User: How can a small helical protein cover a patch of aromatic and aliphatic side chains while also accommodating the lysines and acidic groups around it? The patch belongs to a BACK domain-containing protein from Panagrolaimus, possibly just one domain of it, and the binder is a 76-residue minibinder.

Target sequence: MTYSSKEIISNANIENAIARFKFAHFYRFEPLKKWFFEYIIQNFVEISNSAAFKSLDADLYKPILEELLKQKKII

Starting binder: MSEEIKEIVELLKEATEKLIEAAKKPEMSSTDVKIYKKILIIFIDRNIPIVKKDKDKDYEEEYEALLALKKELKKI

Backbone model:
Amino acid sequence: MTYSSKEIISNANIENAIARFKFAHFYRFEPLKKWFFEYIIQNFVEISNSAAFKSLDADLYKPILEELLKQKKII
Amino acid sequence: MSEEIKEIVELLKEATEKLIEAAKKPEMSSTDVKIYKKILIIFIDRNIPIVKKDKDKDYEEEYEALLALKKELKKI
């Protein structure tokens, strides 16, 4: 984990989580992508109200749905 | 993409059916049902405008399914 990654994680919040997840996905920063994926899962209801979530493409929000259903033991 | 959307609708169908059955059980927390219902409705509402934009024959079933799932979830 580089210094820049530590700063990005330390400043994570409800408002920037989706954008930082998308950034990590686009540039293939897998450890950072995984960290923000978990952050989004843990804070989902609040993050779901963000404009960034509402604009998220299906290939990115489908894994979020799958993980939420698994963790809540719905499927 | 159309494949992801169809897969998402199928996940929502399965999850809704299971939640409705789980909500009938006395051991199921009403707070948990409300949270799970909220999560499912968030994803249903996310997909309605996507399938509505393309109300061709390709998405007619998905649009109607999403509306029906939302209606069923609101009963519990």

Expert: It has to bury nonpolar surface without cutting charged groups off from water or a partner. In the starting model, binder helix 1 lies along target A58, K62, L65 and L69, while helix 2 faces target F44, F53, Y61 and L68. All structures here, and all verdicts on whether a change strengthens, weakens or maintains binding, are computed rather than measured. Each variant is built on the template, meaning the best design so far.

User: What does I to E at position 35, in helix 2, do?

Expert: It gives a predicted gain. The isoleucine has no lasting contact with the target, whereas the glutamate forms a salt bridge with target K72. That charge pairing probably explains the benefit, and E35 joins the template.

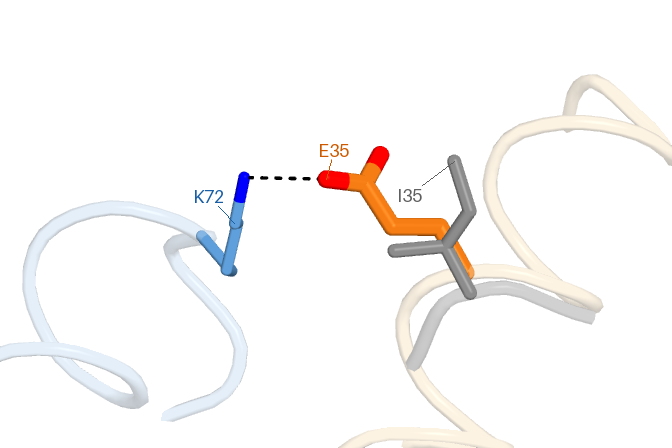
I to E at position 35 beside target K72, with the old side chain in gray, the new one in orange and target residues in blue. Only one of the repeated predictions is pictured each time, with dashes for its possible hydrogen bonds; the text counts only contacts that most of the models share.

User: And F to L at position 43, in the same helix?

Expert: The modelled interface deteriorates sharply. Binder F43 nestles among target F44, F53, Y61, I64, L65 and L68. Leucine still touches target F44, Y61 and L65 and adds a backbone hydrogen bond to Y61, but misses the rest. It is hydrophobic too, so the likely trouble is that it cannot fill the space of the ring. The template keeps F43.

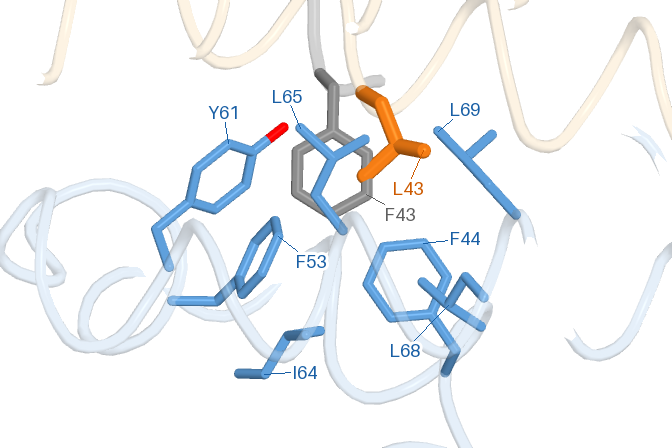
F to L at position 43, among target F44, F53, Y61, I64, L65, L68 and L69.

User: Suppose a variant combines L to W at position 12, Y to Q at position 36 and F to N at position 43.

Expert: That is computed to be strongly unfavorable. The binder shifts on the target. In helix 1, W12 retains the contact with target L65 and adds I74. In helix 2, Q36 only grazes target I75, where tyrosine lies against K72 and I74. Binder N43 leaves the hydrophobic cluster and hydrogen-bonds to the backbone of target I74. Losing the phenyl ring is a plausible cause, though the effects cannot be separated, and none of these changes is kept.

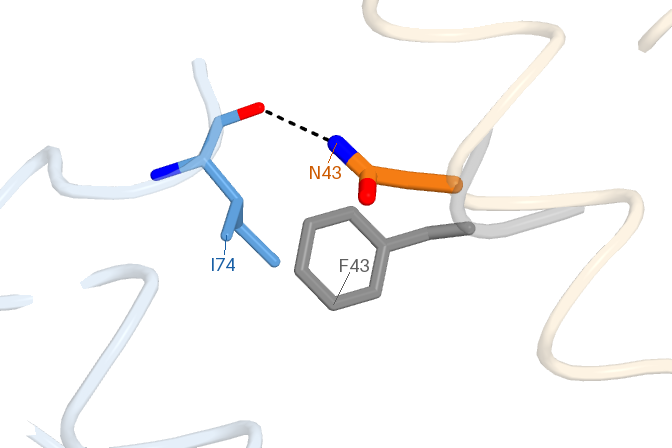
F to N at position 43 near target I74, with the old binder laid onto the new pose.

User: What about E to R at position 7, I to L at position 8 and Y to G at position 36?

Expert: This variant is far inferior by the score. In helix 1, R7 loses the salt bridge that glutamate makes with target K62, and L8 stays on target Y61 and K62 but lets go of A58. Binder G36 gives up nearly all of the tyrosine's contact with target K72 and I74, and glycine also tends to destabilize helices. Any of these could contribute, and the template stands.

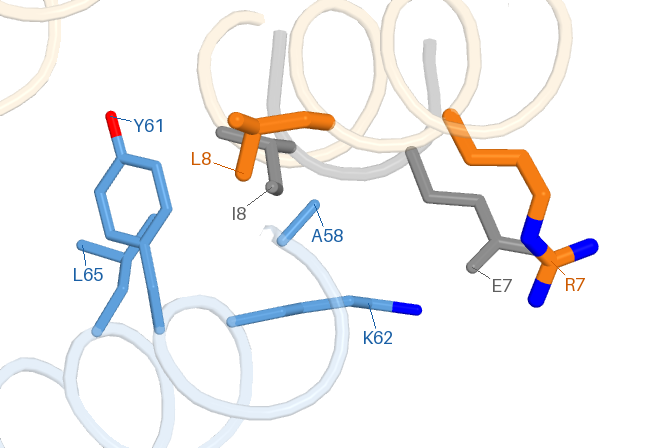
I to L at position 8 and E to R at position 7, with target A58, Y61, K62 and L65.

User: How does a variant fare with E to W at position 4, I to L at position 39 and N to I at position 47?

Expert: It shows a large predicted loss and is set aside. In the template, E4 in helix 1 skims target A58. In helix 2, I39 rests against target F44, L68 and K72, and N47 hydrogen-bonds to target Y61. The variant cannot be placed reliably on the target, so there are no new contacts to show which change does the harm.

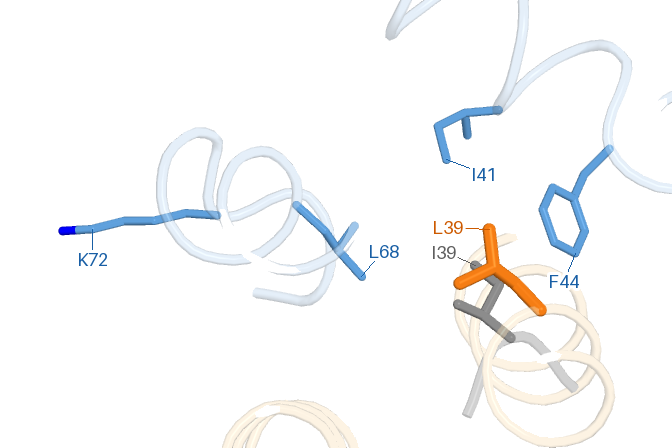
I to L at position 39, with target I41, F44, L68 and K72.

User: What happens with R to L at position 46, in helix 2?

Expert: The modelled interface improves. Arginine hydrogen-bonds to the backbone of target K54 and L56 and leans on K54 and Y61. Leucine forfeits those bonds but keeps the packing and also reaches target F53. A compact nonpolar side chain seems to suit this aromatic neighborhood better than a charged one, which is costly to pull out of water. L46 is carried forward.

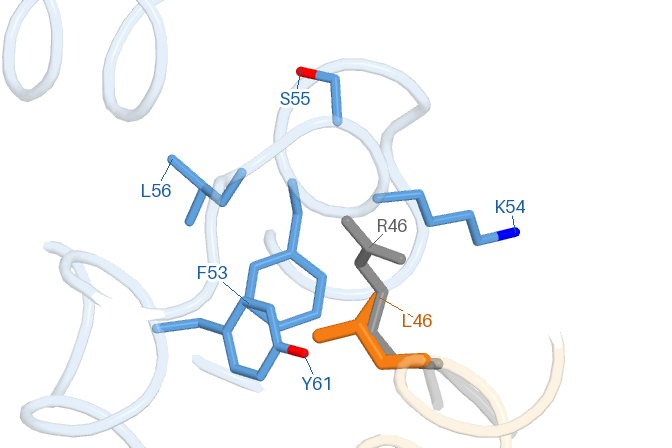
R to L at position 46, with target F53, K54, S55, L56 and Y61.

User: And E to D at position 4, Y to V at position 36 and I to V at position 42?

Expert: Together they are predicted to be advantageous. Binder E4 lies against target K62 in this template, while D4 only brushes target A58, D59 and K62. Both helix 2 valines keep their predecessors' partners: target K72 and I74 for V36, and target F44, S48 and F53 for V42. Elsewhere, binder L11 gains target L69 and I75, binder L40 gains target L69, and binder E14 loses target I75. Smaller side chains may let the helices settle more snugly, but no single change can be credited. All three enter the template.

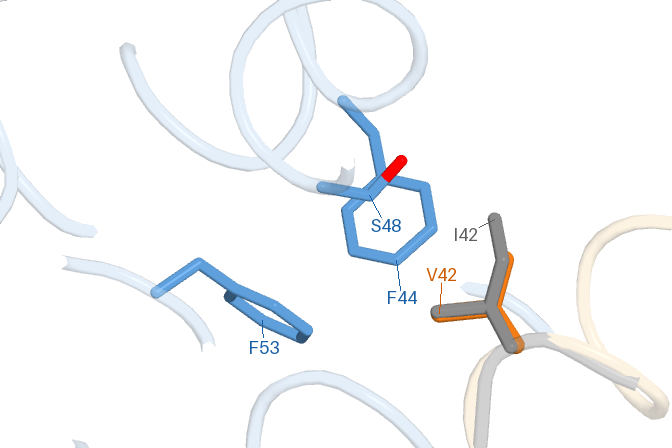
I to V at position 42, with target F44, S48 and F53.

User: What does D to M at position 32, early in helix 2, do?

Expert: It is computed to be neutral. Aspartate has no stable partner, and methionine lies along target K72. The added contact brings no evident benefit, so D32 stays.

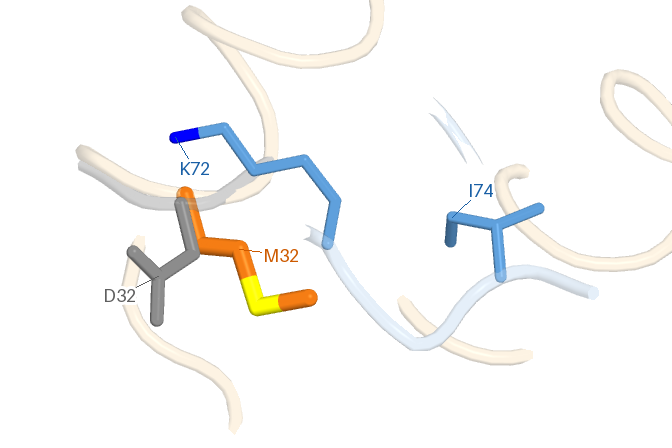
D to M at position 32, with target K72 and I74.

User: How does F to L at position 43 fare on the present template?

Expert: It is again predicted to be severely damaging. Leucine touches target F44, F53, Y61 and L65 but loses I64 and L68, and the binder shifts, rearranging the contacts of helix 1. The same result on two templates suggests that the ring's reach matters in its own right. F43 remains.

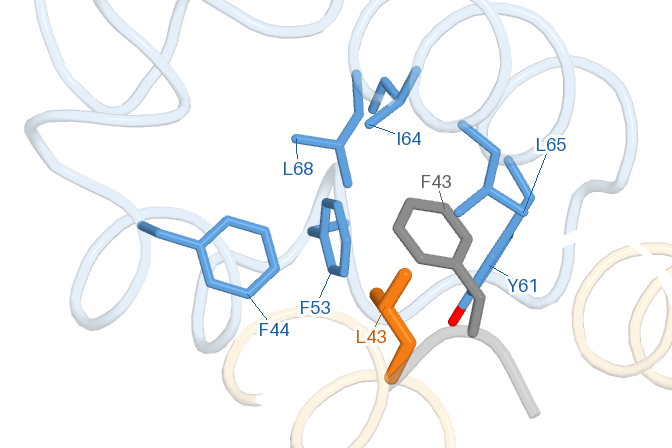
F to L at position 43, among target F44, F53, Y61, I64, L65 and L68.

User: What about N to F at position 47, one turn further along?

Expert: The change is predicted to be tolerated, without a gain. Asparagine both touches and hydrogen-bonds to target Y61, while phenylalanine keeps only the packing. Contact between the rings may offset the lost bond, although small shifts elsewhere blur that reading. The template retains N47.

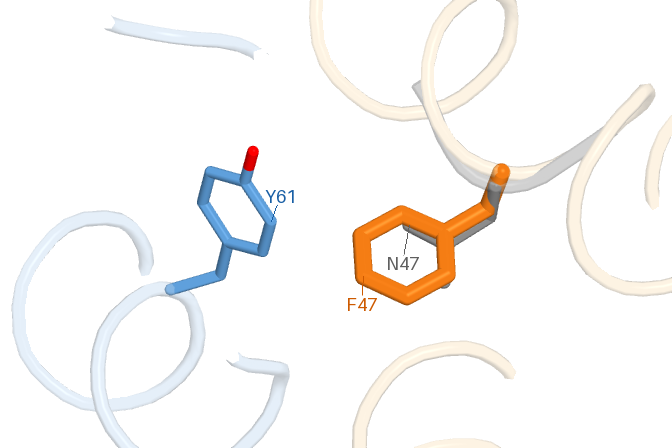
N to F at position 47, beside target Y61.

User: And L to I at position 11, in helix 1?

Expert: The two are about level by the score. Leucine meets target L65, E66, L69 and I75, and isoleucine trades L69 and I75 for K62. Either aliphatic shape apparently serves this stretch, and L11 is kept.

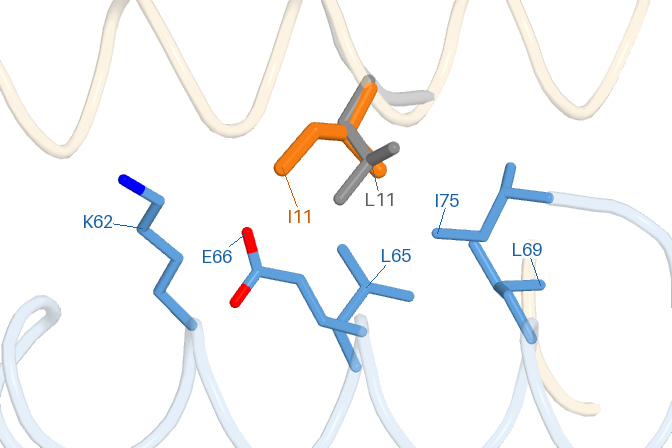
L to I at position 11, with target K62, L65, E66, L69 and I75.

User: What comes of E to K at position 27, in a loop?

Expert: There is no appreciable predicted gain or loss. Neither side chain engages the target consistently, which probably explains why reversing the charge matters so little. E27 stays.

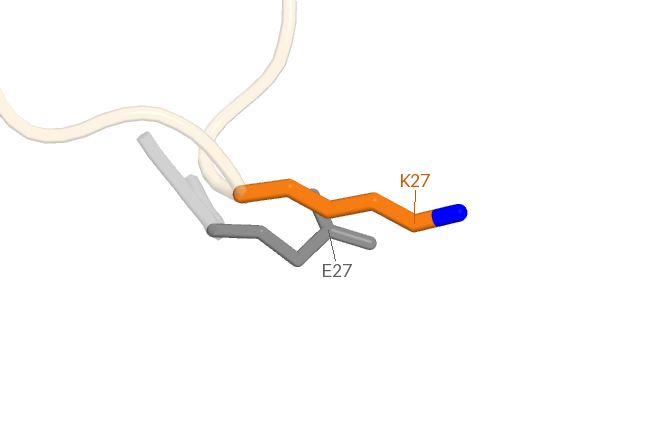
E to K at position 27, with no target residue near enough to draw.

User: And E to K at position 61, in the binder's helix 3?

Expert: The modelled interface holds steady. This position has no persistent contact with either charge, so the target presumably senses little difference. The template is unchanged.

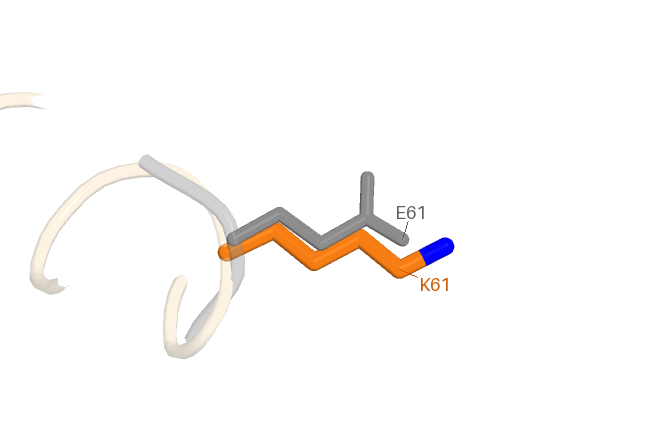
E to K at position 61, with no target residue in drawing range.

User: What does F to M at position 43 do?

Expert: It is computed to be unfavorable, though less so than leucine. Methionine preserves the contacts with target F44, F53, I64 and L65 but drops Y61 and L68, and binder L40 parts from target L69. Its longer, flexible chain may fit the hollow better than leucine while still lacking the breadth of the ring. The template keeps its phenylalanine.

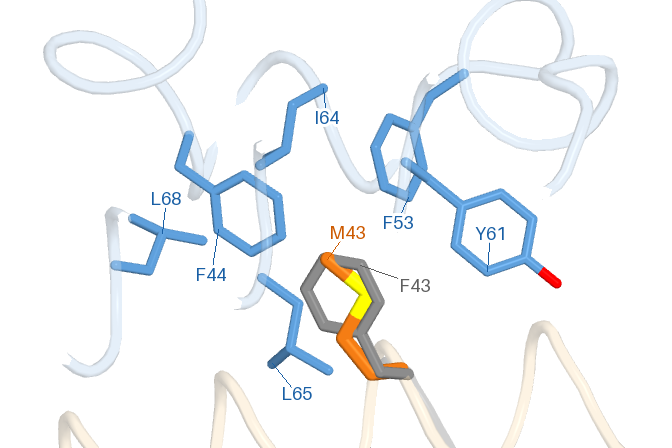
F to M at position 43, among target F44, F53, Y61, I64, L65 and L68.

User: How about K to E at position 18, in helix 1?

Expert: Predicted binding is essentially unchanged. Lysine lies against target I74, which glutamate scarcely reaches. That peripheral contact appears to contribute little, and K18 stays.

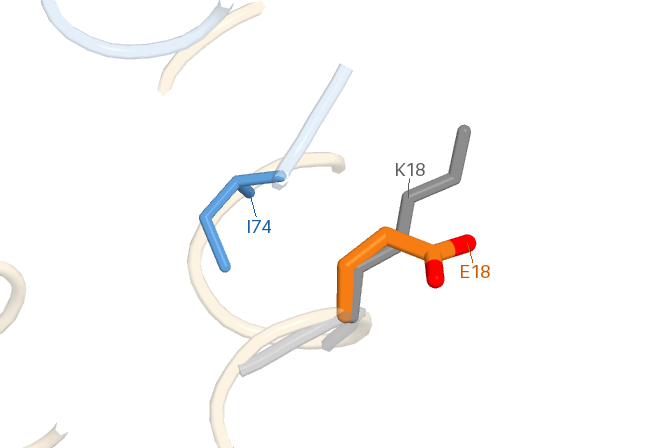
K to E at position 18, beside target I74.

User: Consider I to T at position 5, I to V at position 8 and N to F at position 47.

Expert: This variant roughly ties with the template by the score. In helix 1, T5 retains just a trace of the contact with target A58, and V8 holds target K62 but loses A58 and Y61. Binder F47 gives up the hydrogen bond yet covers that same pair, so the larger ring may compensate for its smaller neighbors. None of the changes is adopted.

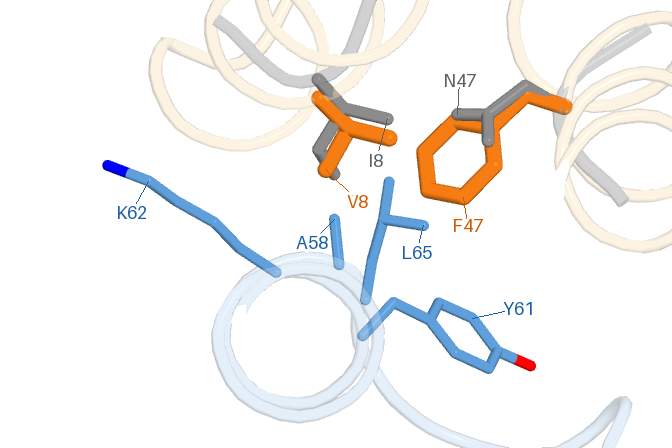
I to V at position 8 and N to F at position 47, with target A58, Y61, K62 and L65.

User: And I to V at position 8 with T to K at position 31 and D to M at position 32?

Expert: The combination is predicted to be tolerated, but offers no advantage. Binder V8 keeps target Y61 and K62 and loses A58. In helix 2, position 31 has no regular partner before or after, and M32 again reaches target K72. These look like minor adjustments at the rim, and the template stands.

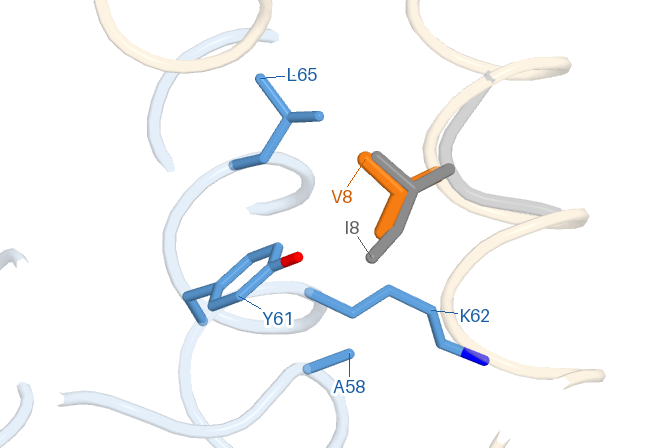
I to V at position 8, with target A58, Y61, K62 and L65.

User: Which design comes out best overall?

Expert: It is the one that carries D4, E35, V36, V42 and L46. It is far superior to the start by the score, and its interface is predicted with confidence.

Final binder: MSEDIKEIVELLKEATEKLIEAAKKPEMSSTDVKEVKKILIVFIDLNIPIVKKDKDKDYEEEYEALLALKKELKKI

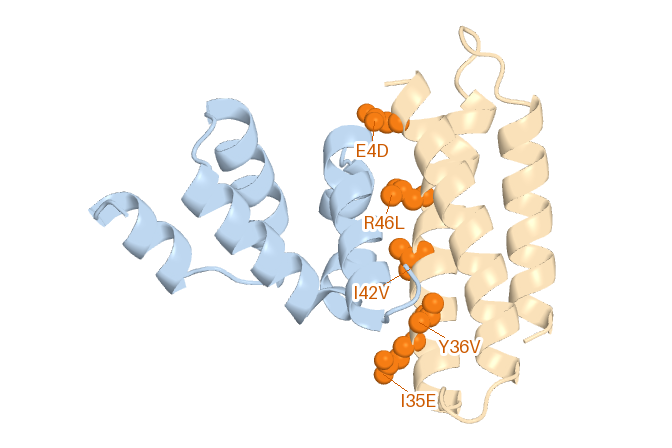
The whole final complex, with the target in pale blue, the binder in pale orange and side chains that differ from the start as orange spheres.

User: So what does this target want from a binder?

Expert: The predictions favor a hydrophobic face centered on phenylalanine at position 43, spanning target F44, F53, Y61, I64, L65 and L68. Around it, helix 2 supplies aliphatic side chains at 39, 40, 42 and 46, with leucine preferred to arginine at 46. Helix 1 adds aliphatic contacts from positions 8, 11, 12 and 15, with some freedom of shape at 8 and 11. Valines at 36 and 42 are favored as part of a set with D4.

At the edge, the predictions favor glutamate at 35, opposite target K72. Binder E7 pairs similarly with target K62, although its contribution is never isolated. Position 47 accepts either asparagine or phenylalanine against target Y61, and charge reversals at binder positions 18, 27 and 61 make little computed difference.

The clearest thing to avoid is a smaller, nonaromatic side chain at 43, even a hydrophobic one. Arginine at 7, glycine or glutamine at 36, and leucine at 39 also deserve caution, though they appear only in combinations predicted to be damaging.